Changes to an antibody Fv against a Chlamydiota transposase/invertase

The target was a Chlamydiota transposase/invertase of the TIGR01784 family, possibly a single domain of it: MDNKAARAQEIYEAEVNVKNAKAEGKAEGKAEGKAEGEAIGIEKGKIEVAKQLLQNGVGIDVIARSTGLSKEQIEGLQKHTLEEPSVVNF

The starting antibody, with VH and VL each numbered sequentially, was: VH: QVQLPESGPRLVKPSETLSLTCSVSGESISSSNLVWTWIRQHPGKGLEWIGNIKVSKPPYYSPSLKTRLTISIDTSKNQFYLRLNSATAADTAVYYCARMRIRGLYSGGQAAKIDVWGQGTTVTVSS VL: DIVMTQSPLSLPVTPGEPASISCRSSQSLVFSDGLNYLDWYLQKPGQSPQLLIYLNFLRYSGVPDRFSGSGSGTYFTLKISRVEAEDVGVYYCMQLIQRPFTFGQGTKVEIK

The two are predicted to dock like this:
């Protein structure tokens, strides 16, 4: 085997391995971001349902079973209305 | 992999300026979704937020420190800095730099998390 | 400023048993999106703080599922379903709803 040809093959394989590792890392980052966004969206949906049920006089036990929120979370929704926070800036 | 070592003098005399550097390694300080943060911890006590800075934006400071405080960033060195003028014994603390990662939310809110912390550096203000 | 108050300040624990730490805020931590802007951090002995929970309900990557956050508005709880020896340290809640961002005073968890 020619030393130049063996060297070229080693470089090519290393470059392919680097590209594959970058692609895998990018795909994992997208999956984590999607899971985070889905979890946040589900939580927001549960909170909106709980608020509507509270407004309609539904009991906290029923709301907890229907939404999966804890009783503490639902009780917090009843008590928190005295001040509006400003826009969150970091 | 990302690391945020703090550096600067460990002993500062009263009335002098406390100056610290955070060196960001393993990523670019210039990412638009990152906020660079200073937090301190007084001896035997809890954590206190000092201030935040984004690349190309004015910093935000804790009101209790605002008149003495400057936070700045140097993108060419991948570093950000803390200067606290007119130091007193009350400024004795462990100082941390930290990274806050921000995700914009569809509703206009933001998911924020302080997910990387430096190892901390102890600064003593004493005569 | 939003005052964050933790209870208890000291929590002796037995490994294998559950533990619970509360955090109360002087103002609501709910933003207009309905989410609570409340984080939990653990500082193990001799270490820097590390993130456990953000937005009150999301576990940070690598955090064991025995940790969970609950509550809403002005009252929040960090629960550890079965304490392990590695869970010792000082736990802090932090509000990120408005500047200045503020921490609770800490809860020291230690083995009985």
């Amino acid at each position: 085997m020619d030393n130049k040809a063996a060297r070229a093959q080693e470089i090519y394989e290393a470059e392919v391995n680097v590209k594959n590792a970058k692609a895998e890392g990018k795909a994992e980052g997208k999956a984590e971001g999607k899971a985070e966004g889905e979890a946040i969206g589900i939580e927001k949906g549960k909170i909106e349902v709980a608020k509507q049920l509270l407004q309609n006089g539904v009991g906290i036990d029923v709301i907890a079973r229907s939404t999966g929120l804890s009783k503490e979370q639902i009780e917090g929704l009843q008590k928190h209305t005295l001040e509006e926070p400003s826009v969150v800036n970091f | 992999q990302v690391q945020l070592p703090e550096s600067g003098p460990r002993l500062v005399k009263p009335s002098e300026t406390l100056s610290l550097t955070c060196s960001v390694s393993g990523e670019s300080i210039s990412s638009s979704n990152l906020v660079w943060t200073w937090i301190r911890q007084h001896p035997g006590k809890g954590l206190e937020w000092i201030g935040n800075i984004k690349v190309s934006k004015p910093p935000y400071y804790s009101p209790s420190l605002k008149t003495r405080l400057t936070i700045s960033i140097d993108t060419s060195k991948n570093q950000f800095y803390l200067r606290l003028n007119s130091a007193t014994a009350a400024d004795t603390a462990v100082y941390y730099c930290a990274r806050m990662r921000i995700r914009g939310l569809y509703s206009g809110g933001q998911a924020a998390k302080i997910d990387v912390w430096g190892q901390g550096t102890t600064v003593t203000v004493s005569s | 400023d939003i005052v964050m108050t933790q209870s208890p300040l000291s929590l002796p624990v037995t490994p294998g048993e559950p533990a619970s730490i509360s955090c109360r805020s002087s103002q609501s931590l709910v933003f207009s999106d309905g989410l609570n802007y409340l984080d939990w951090y653990l500082q193990k002995p001799g270490q820097s703080p590390q993130l456990l929970i953000y937005l009150n309900f999301l576990r940070y990557s690598g955090v064991p599922d025995r940790f969970s956050g609950s509550g809403s508005g002005t009252y929040f709880t960090l629960k550890i379903s079965r304490v392990e020896a590695e869970d010792v340290g000082v736990y802090y809640c932090m509000q990120l709803i408005q500047r200045p961002f503020t921490f609770g005073q800490g809860t020291k968890v230690e083995i009985k």

Every structure and binding effect described here came from computation, and none was measured.

1. The first candidate carried VL L35S in CDR-L1, where the leucine had rested against target K44. With this change, predicted affinity fell sharply, and the starting design remained the template. No reliable pose emerged, so there were no new contacts to inspect. Serine was probably too small and polar to cover the hydrocarbon part of the lysine side chain.

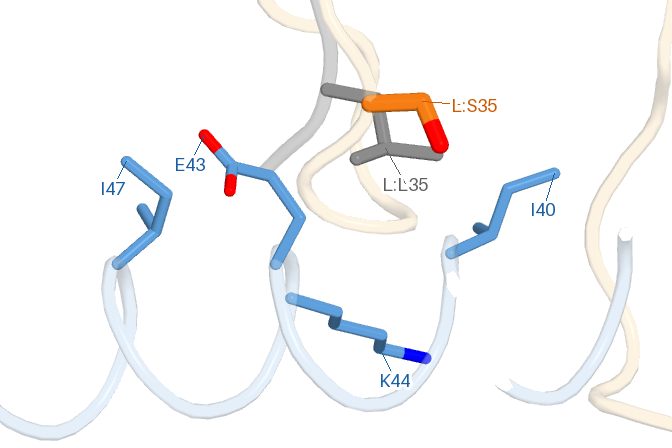
VL L35S is shown with the old side chain in gray, the new one in orange, and target I40, E43, K44 and I47 in blue. Each close-up shows one of several predicted models, with close polar atoms joined by dashes; the text follows the consensus of the predictions, so the two can differ.

2. VL L35F replaced the same leucine, beside target K44, with an aromatic residue. The modelled interface was better than the template's, and this candidate became the template. The phenylalanine reached target I40 and E43 as well as K44, which suggested that a broad ring covered this helix face more fully. Nearby, VH Y106 settled against K44, while VH S107 lost its hydrogen bond to that lysine.

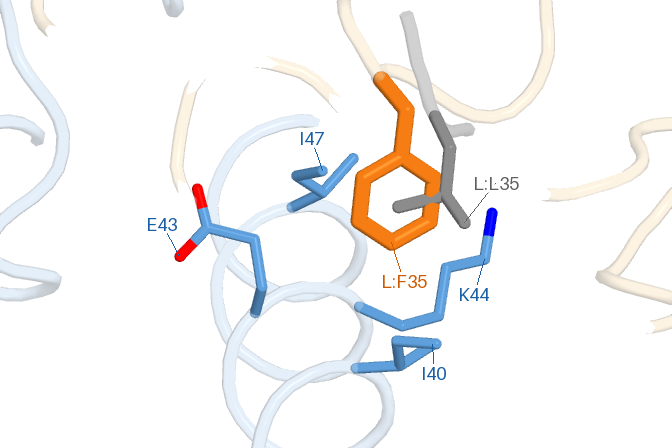
VL L35F is shown beside target I40, E43, K44 and I47.

3. Next came VH G104P + VH Y106F + VL V30M. In CDR-H3, the glycine had made no lasting contact and the tyrosine had leaned on target K44. In CDR-L1, the valine had met target H80 through packing and a backbone hydrogen bond. Affinity was estimated to be higher than the template's, and all three changes were carried forward. The methionine lay against target G76 and L77, the phenylalanine only grazed K44, and the proline found no steady partner. Methionine's longer reach or a loop stiffened by proline could have helped, but neither was tested alone.

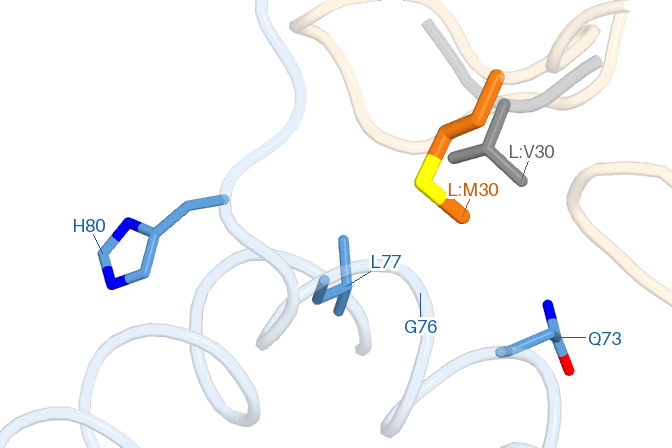
VL V30M is shown with target Q73, G76, L77 and H80.

4. This candidate combined VH Y60Q + VL D33V + VL F101V. The CDR-H2 tyrosine had contacted target N89 and F90, the CDR-L1 aspartate had brushed I47 and K51, and the CDR-L3 phenylalanine had lain against V88 and F90. When these changes entered the template, predicted binding declined steeply. The pose shifted, and VH M100 and I102 lost target F90. The glutamine touched F90 and hydrogen-bonded to the target V87 backbone, VL V101 met V87, and VL V33 stayed peripheral. Removing two rings may have disrupted the pocket around F90, although no single change could be blamed.

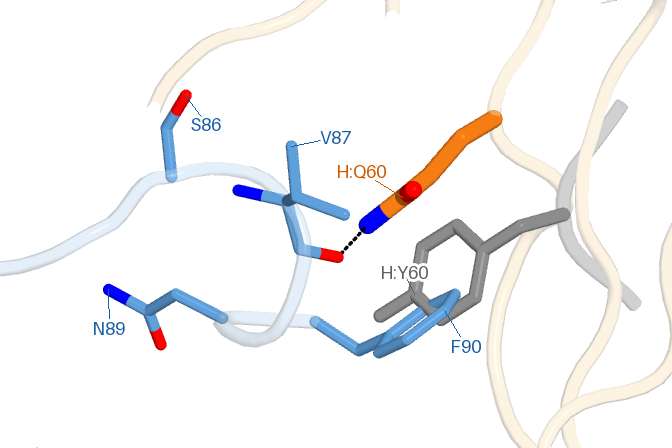
VH Y60Q is shown with target S86, V87, N89 and F90.

5. VL R99G removed a CDR-L3 arginine that had hydrogen-bonded to the backbone of target N89. The candidate was expected to keep roughly the template's affinity, and it was not adopted. Glycine made no lasting contact, so that hydrogen bond apparently added little, perhaps because water could take its place.

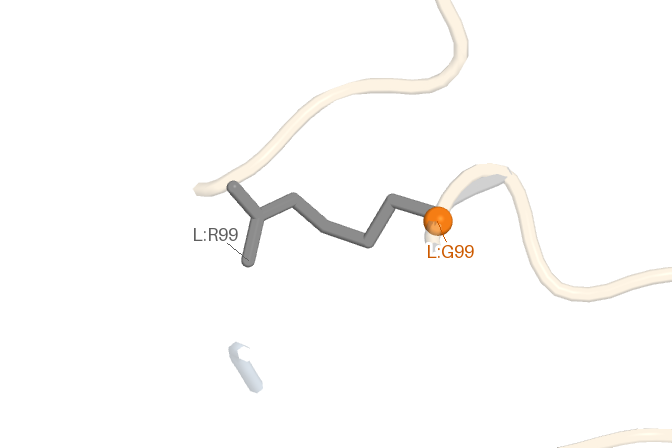
VL R99G is shown with the old binder laid onto the new pose and no target residue near enough to draw.

6. VH Y60M exchanged the CDR-H2 ring beside target N89 and F90 for a flexible side chain. The prediction was essentially unchanged binding, and the template stayed. Methionine made no steady contact, and VH N52 and VL L96 also lost touch with F90. This part of its surroundings seemed tolerant of looser packing.

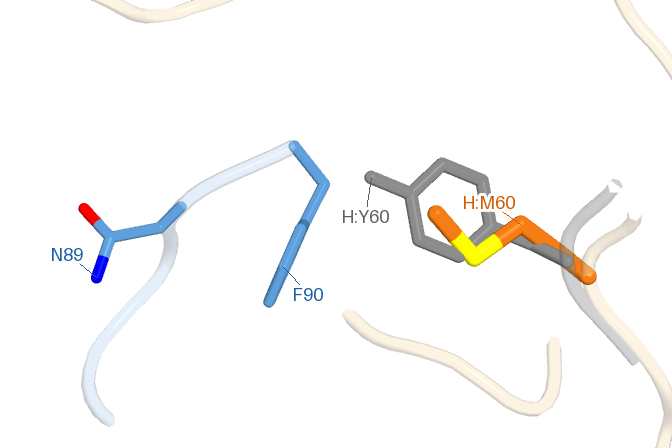
VH Y60M is shown beside target N89 and F90.

7. VH R103E reversed a charge in CDR-H3. The arginine had lain against target E36, formed a salt bridge with it, and hydrogen-bonded to the backbone of target G33. With glutamate there, computed affinity dropped far below the template's. Those interactions disappeared, and the new carboxylate sat close to E36, so repulsion probably compounded the loss. VL F35 also came away from target I40, and VL F57 from A39.

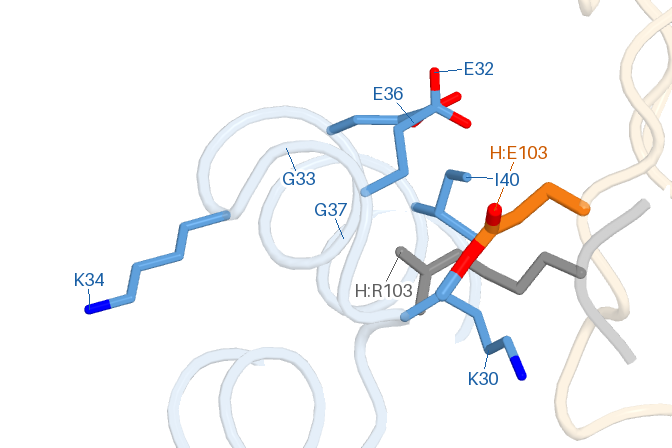
VH R103E is shown with target K30, E32, G33, K34, E36, G37 and I40.

8. VH F106Y restored the original CDR-H3 tyrosine where phenylalanine had grazed target K44. The modelled interface was about as good as the template's, and phenylalanine was retained. Tyrosine made the same marginal contact. The hydroxyl therefore seemed unimportant, and the third candidate's gain more likely came from VH G104P, VL V30M or both.

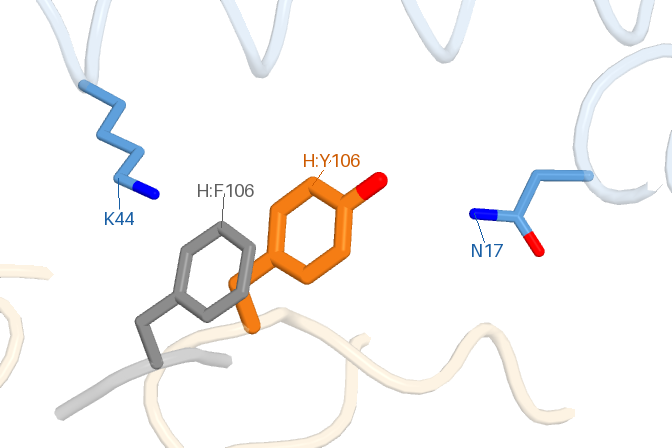
VH F106Y is shown with target N17 and K44.

9. VH Y60F removed only the hydroxyl from the ring next to target N89 and F90. Affinity was estimated to be close to the template's, and tyrosine stayed. Phenylalanine kept both contacts, although VL L96 lost F90. Together with the methionine result, this suggested that neither the hydroxyl nor the ring was essential here.

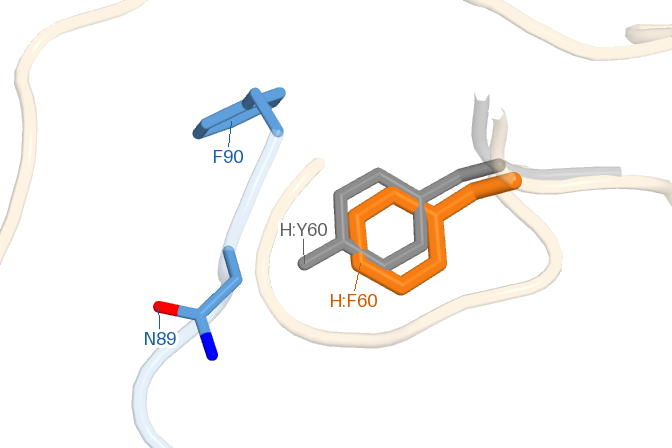
VH Y60F is shown beside target N89 and F90.

10. VH G108V added a branched side chain to a CDR-H3 position that had skimmed target V87. Once it was introduced, predicted binding held steady, so the template was kept. Valine also only skimmed V87, apparently burying little extra surface. Elsewhere, VH F106 gained packing against target K44, while VL F35 lost it against I40.

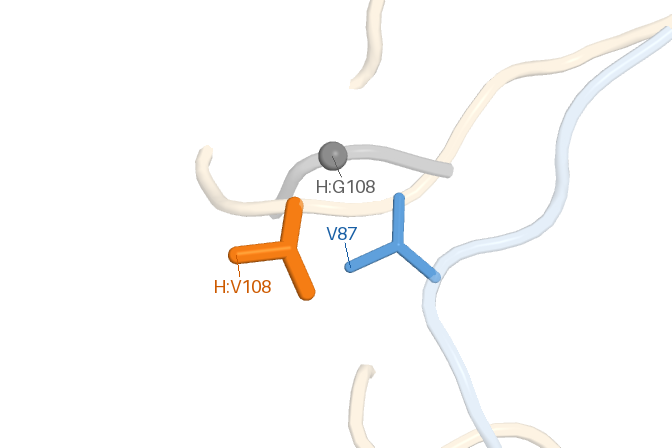
VH G108V is shown near target V87.

11. VH G109Q changed the neighbouring glycine, which had no steady target partner. The candidate was predicted to gain affinity and became the template. Glutamine formed a hydrogen bond to the backbone of target V88, plausibly securing the target's tail just ahead of F90. VH F106 also closed against target K44 and VL L55 against I40, while VH N52 lost F90, so part of the effect may have been indirect.

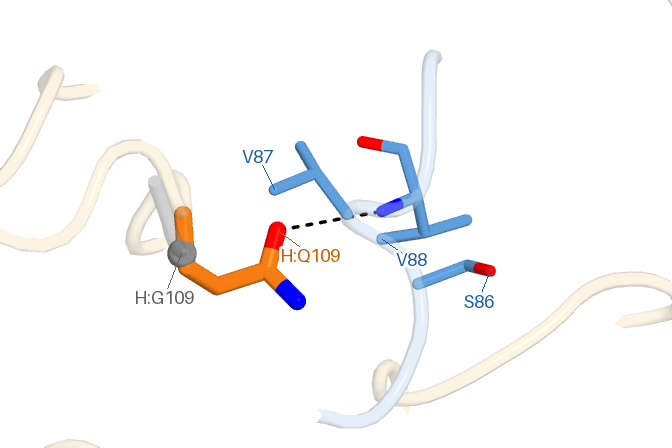
VH G109Q is shown with target S86, V87 and V88.

12. The next candidate was VH V35F + VH K113Y + VL F35L. The CDR-H1 valine had touched target F90, the CDR-H3 lysine had formed a salt bridge with E36, and the CDR-L1 phenylalanine had spanned I40, E43, K44 and I47. The prediction was much weaker binding than the template's. No dependable pose remained to explain it. Crowding around F90, loss of the salt bridge and return to the less favored leucine were all possible causes.

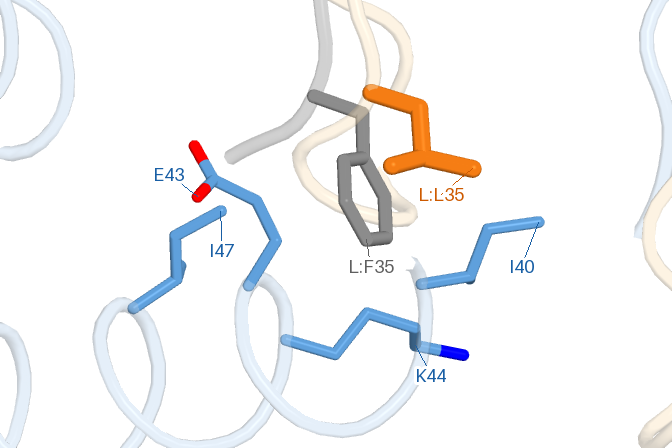
VL F35L is shown with target I40, E43, K44 and I47.

13. VH R103L put a nonpolar residue in place of the arginine that had engaged target E36 and the G33 backbone. With this change, affinity was expected to decrease from the template's. Leucine still rested against E36 but made neither the salt bridge nor the hydrogen bond, and VL F35 lost target I40. Packing alone apparently could not replace the polar interactions.

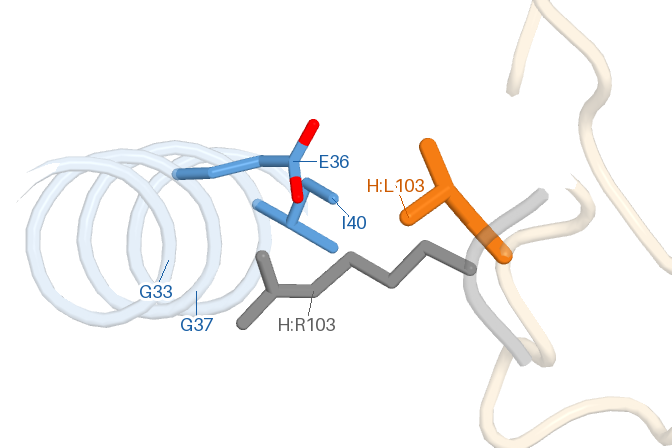
VH R103L is shown with target G33, E36, G37 and I40.

14. VH L105I + VL F31L + VL F35I altered three hydrophobic positions. The CDR-H3 leucine had touched target I40, VL F31 in CDR-L1 had met P85 and V87, and VL F35 had covered I40, E43, K44 and I47. The modelled interface was worse than the template's. VH I105 kept I40, but VL L31 only brushed target H80 and S86, and VL I35 only I47. The smaller VL side chains probably could not fill the space left by the rings, though the changes were not separated.

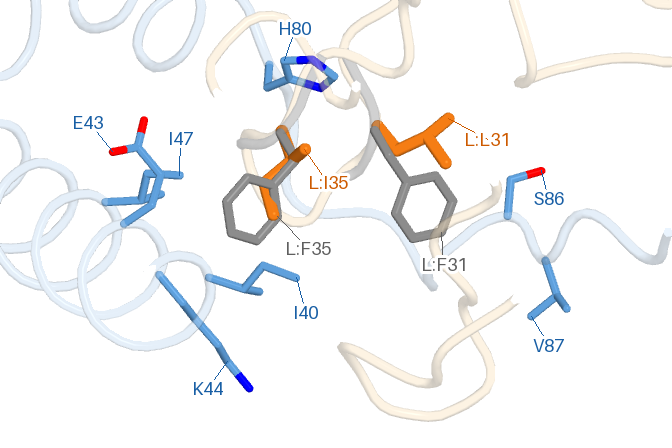
VL F35I and VL F31L are shown with target I40, E43, K44, I47, H80, S86 and V87.

15. VH R103F placed a ring where arginine had bonded to target E36 and G33. Estimated affinity was lower than the template's. Phenylalanine lay against target E36 and I40 without either polar bond, and VH Q109 lost its hydrogen bond to V88. Added VL contacts with target Q73, S86 and V88 did not compensate, again suggesting that this site favored charge and hydrogen bonding over nonpolar bulk.

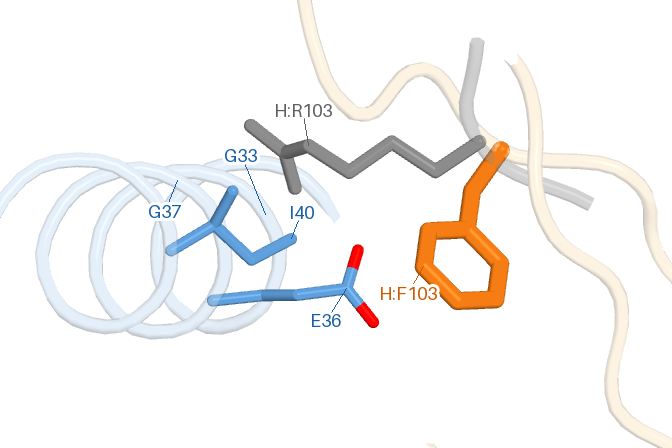
VH R103F is shown with target G33, E36, G37 and I40.

16. VL D33Q neutralized the CDR-L1 aspartate at the fringe of target I47 and K51. When it was introduced, computed binding declined, and the template stayed. Glutamine was equally peripheral, while VH N52 and VL Y37 gained contact with target F90, and VH R103 with I40. The contacts did not explain the decline, though a longer-range attraction to K51 may have been lost.

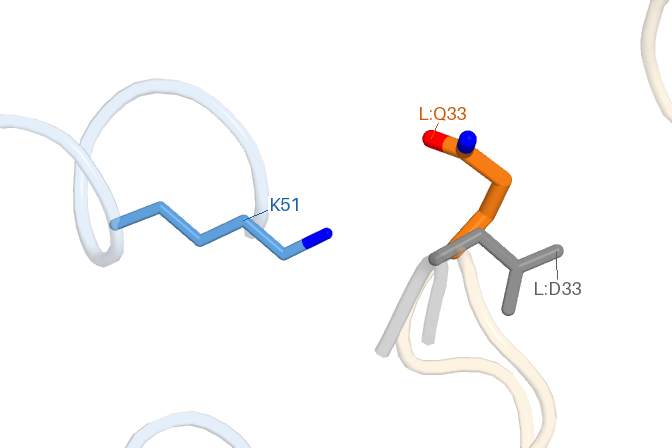
VL D33Q is shown near target K51.

The best design overall was the eleventh candidate, carrying VH G104P + VH Y106F + VH G109Q + VL V30M + VL L35F. It was predicted to bind far better than the starting antibody, with moderate confidence in the modelled interface.

Its sequence was: VH: QVQLPESGPRLVKPSETLSLTCSVSGESISSSNLVWTWIRQHPGKGLEWIGNIKVSKPPYYSPSLKTRLTISIDTSKNQFYLRLNSATAADTAVYYCARMRIRPLFSGQQAAKIDVWGQGTTVTVSS VL: DIVMTQSPLSLPVTPGEPASISCRSSQSLMFSDGFNYLDWYLQKPGQSPQLLIYLNFLRYSGVPDRFSGSGSGTYFTLKISRVEAEDVGVYYCMQLIQRPFTFGQGTKVEIK

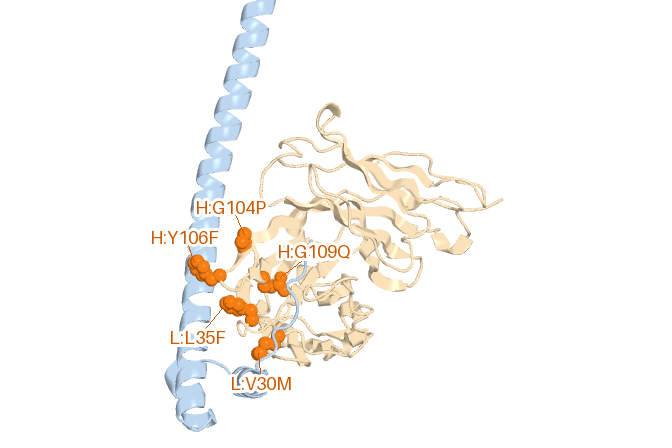
The whole final complex is shown with the target in pale blue, the binder in pale orange, and side chains differing from the start as orange spheres.

Along the target's helix, the predictions favored arginine at VH 103, pairing with E36 and the G33 backbone, and phenylalanine at VL 35, covering I40, E43, K44 and I47. VH K113 supplied another salt bridge to E36. At the target's tail, they favored glutamine at VH 109, hydrogen-bonding to the V88 backbone. The best design also kept VL F31 against target P85 and V87, and a largely nonpolar pocket for F90 that included VH V35, VH M100, VH I102 and VL F101, although none of these was changed alone. Proline at VH 104 and methionine at VL 30 were supported only in combination.

The substitutions tried singly at VH 60, 106 and 108 and at VL 99 made little predicted difference. The predictions argued against nonpolar or, above all, acidic residues at VH 103, smaller side chains at VL 35, and glutamine in place of VL D33. They also disfavored the combinations that added or removed bulk around target F90.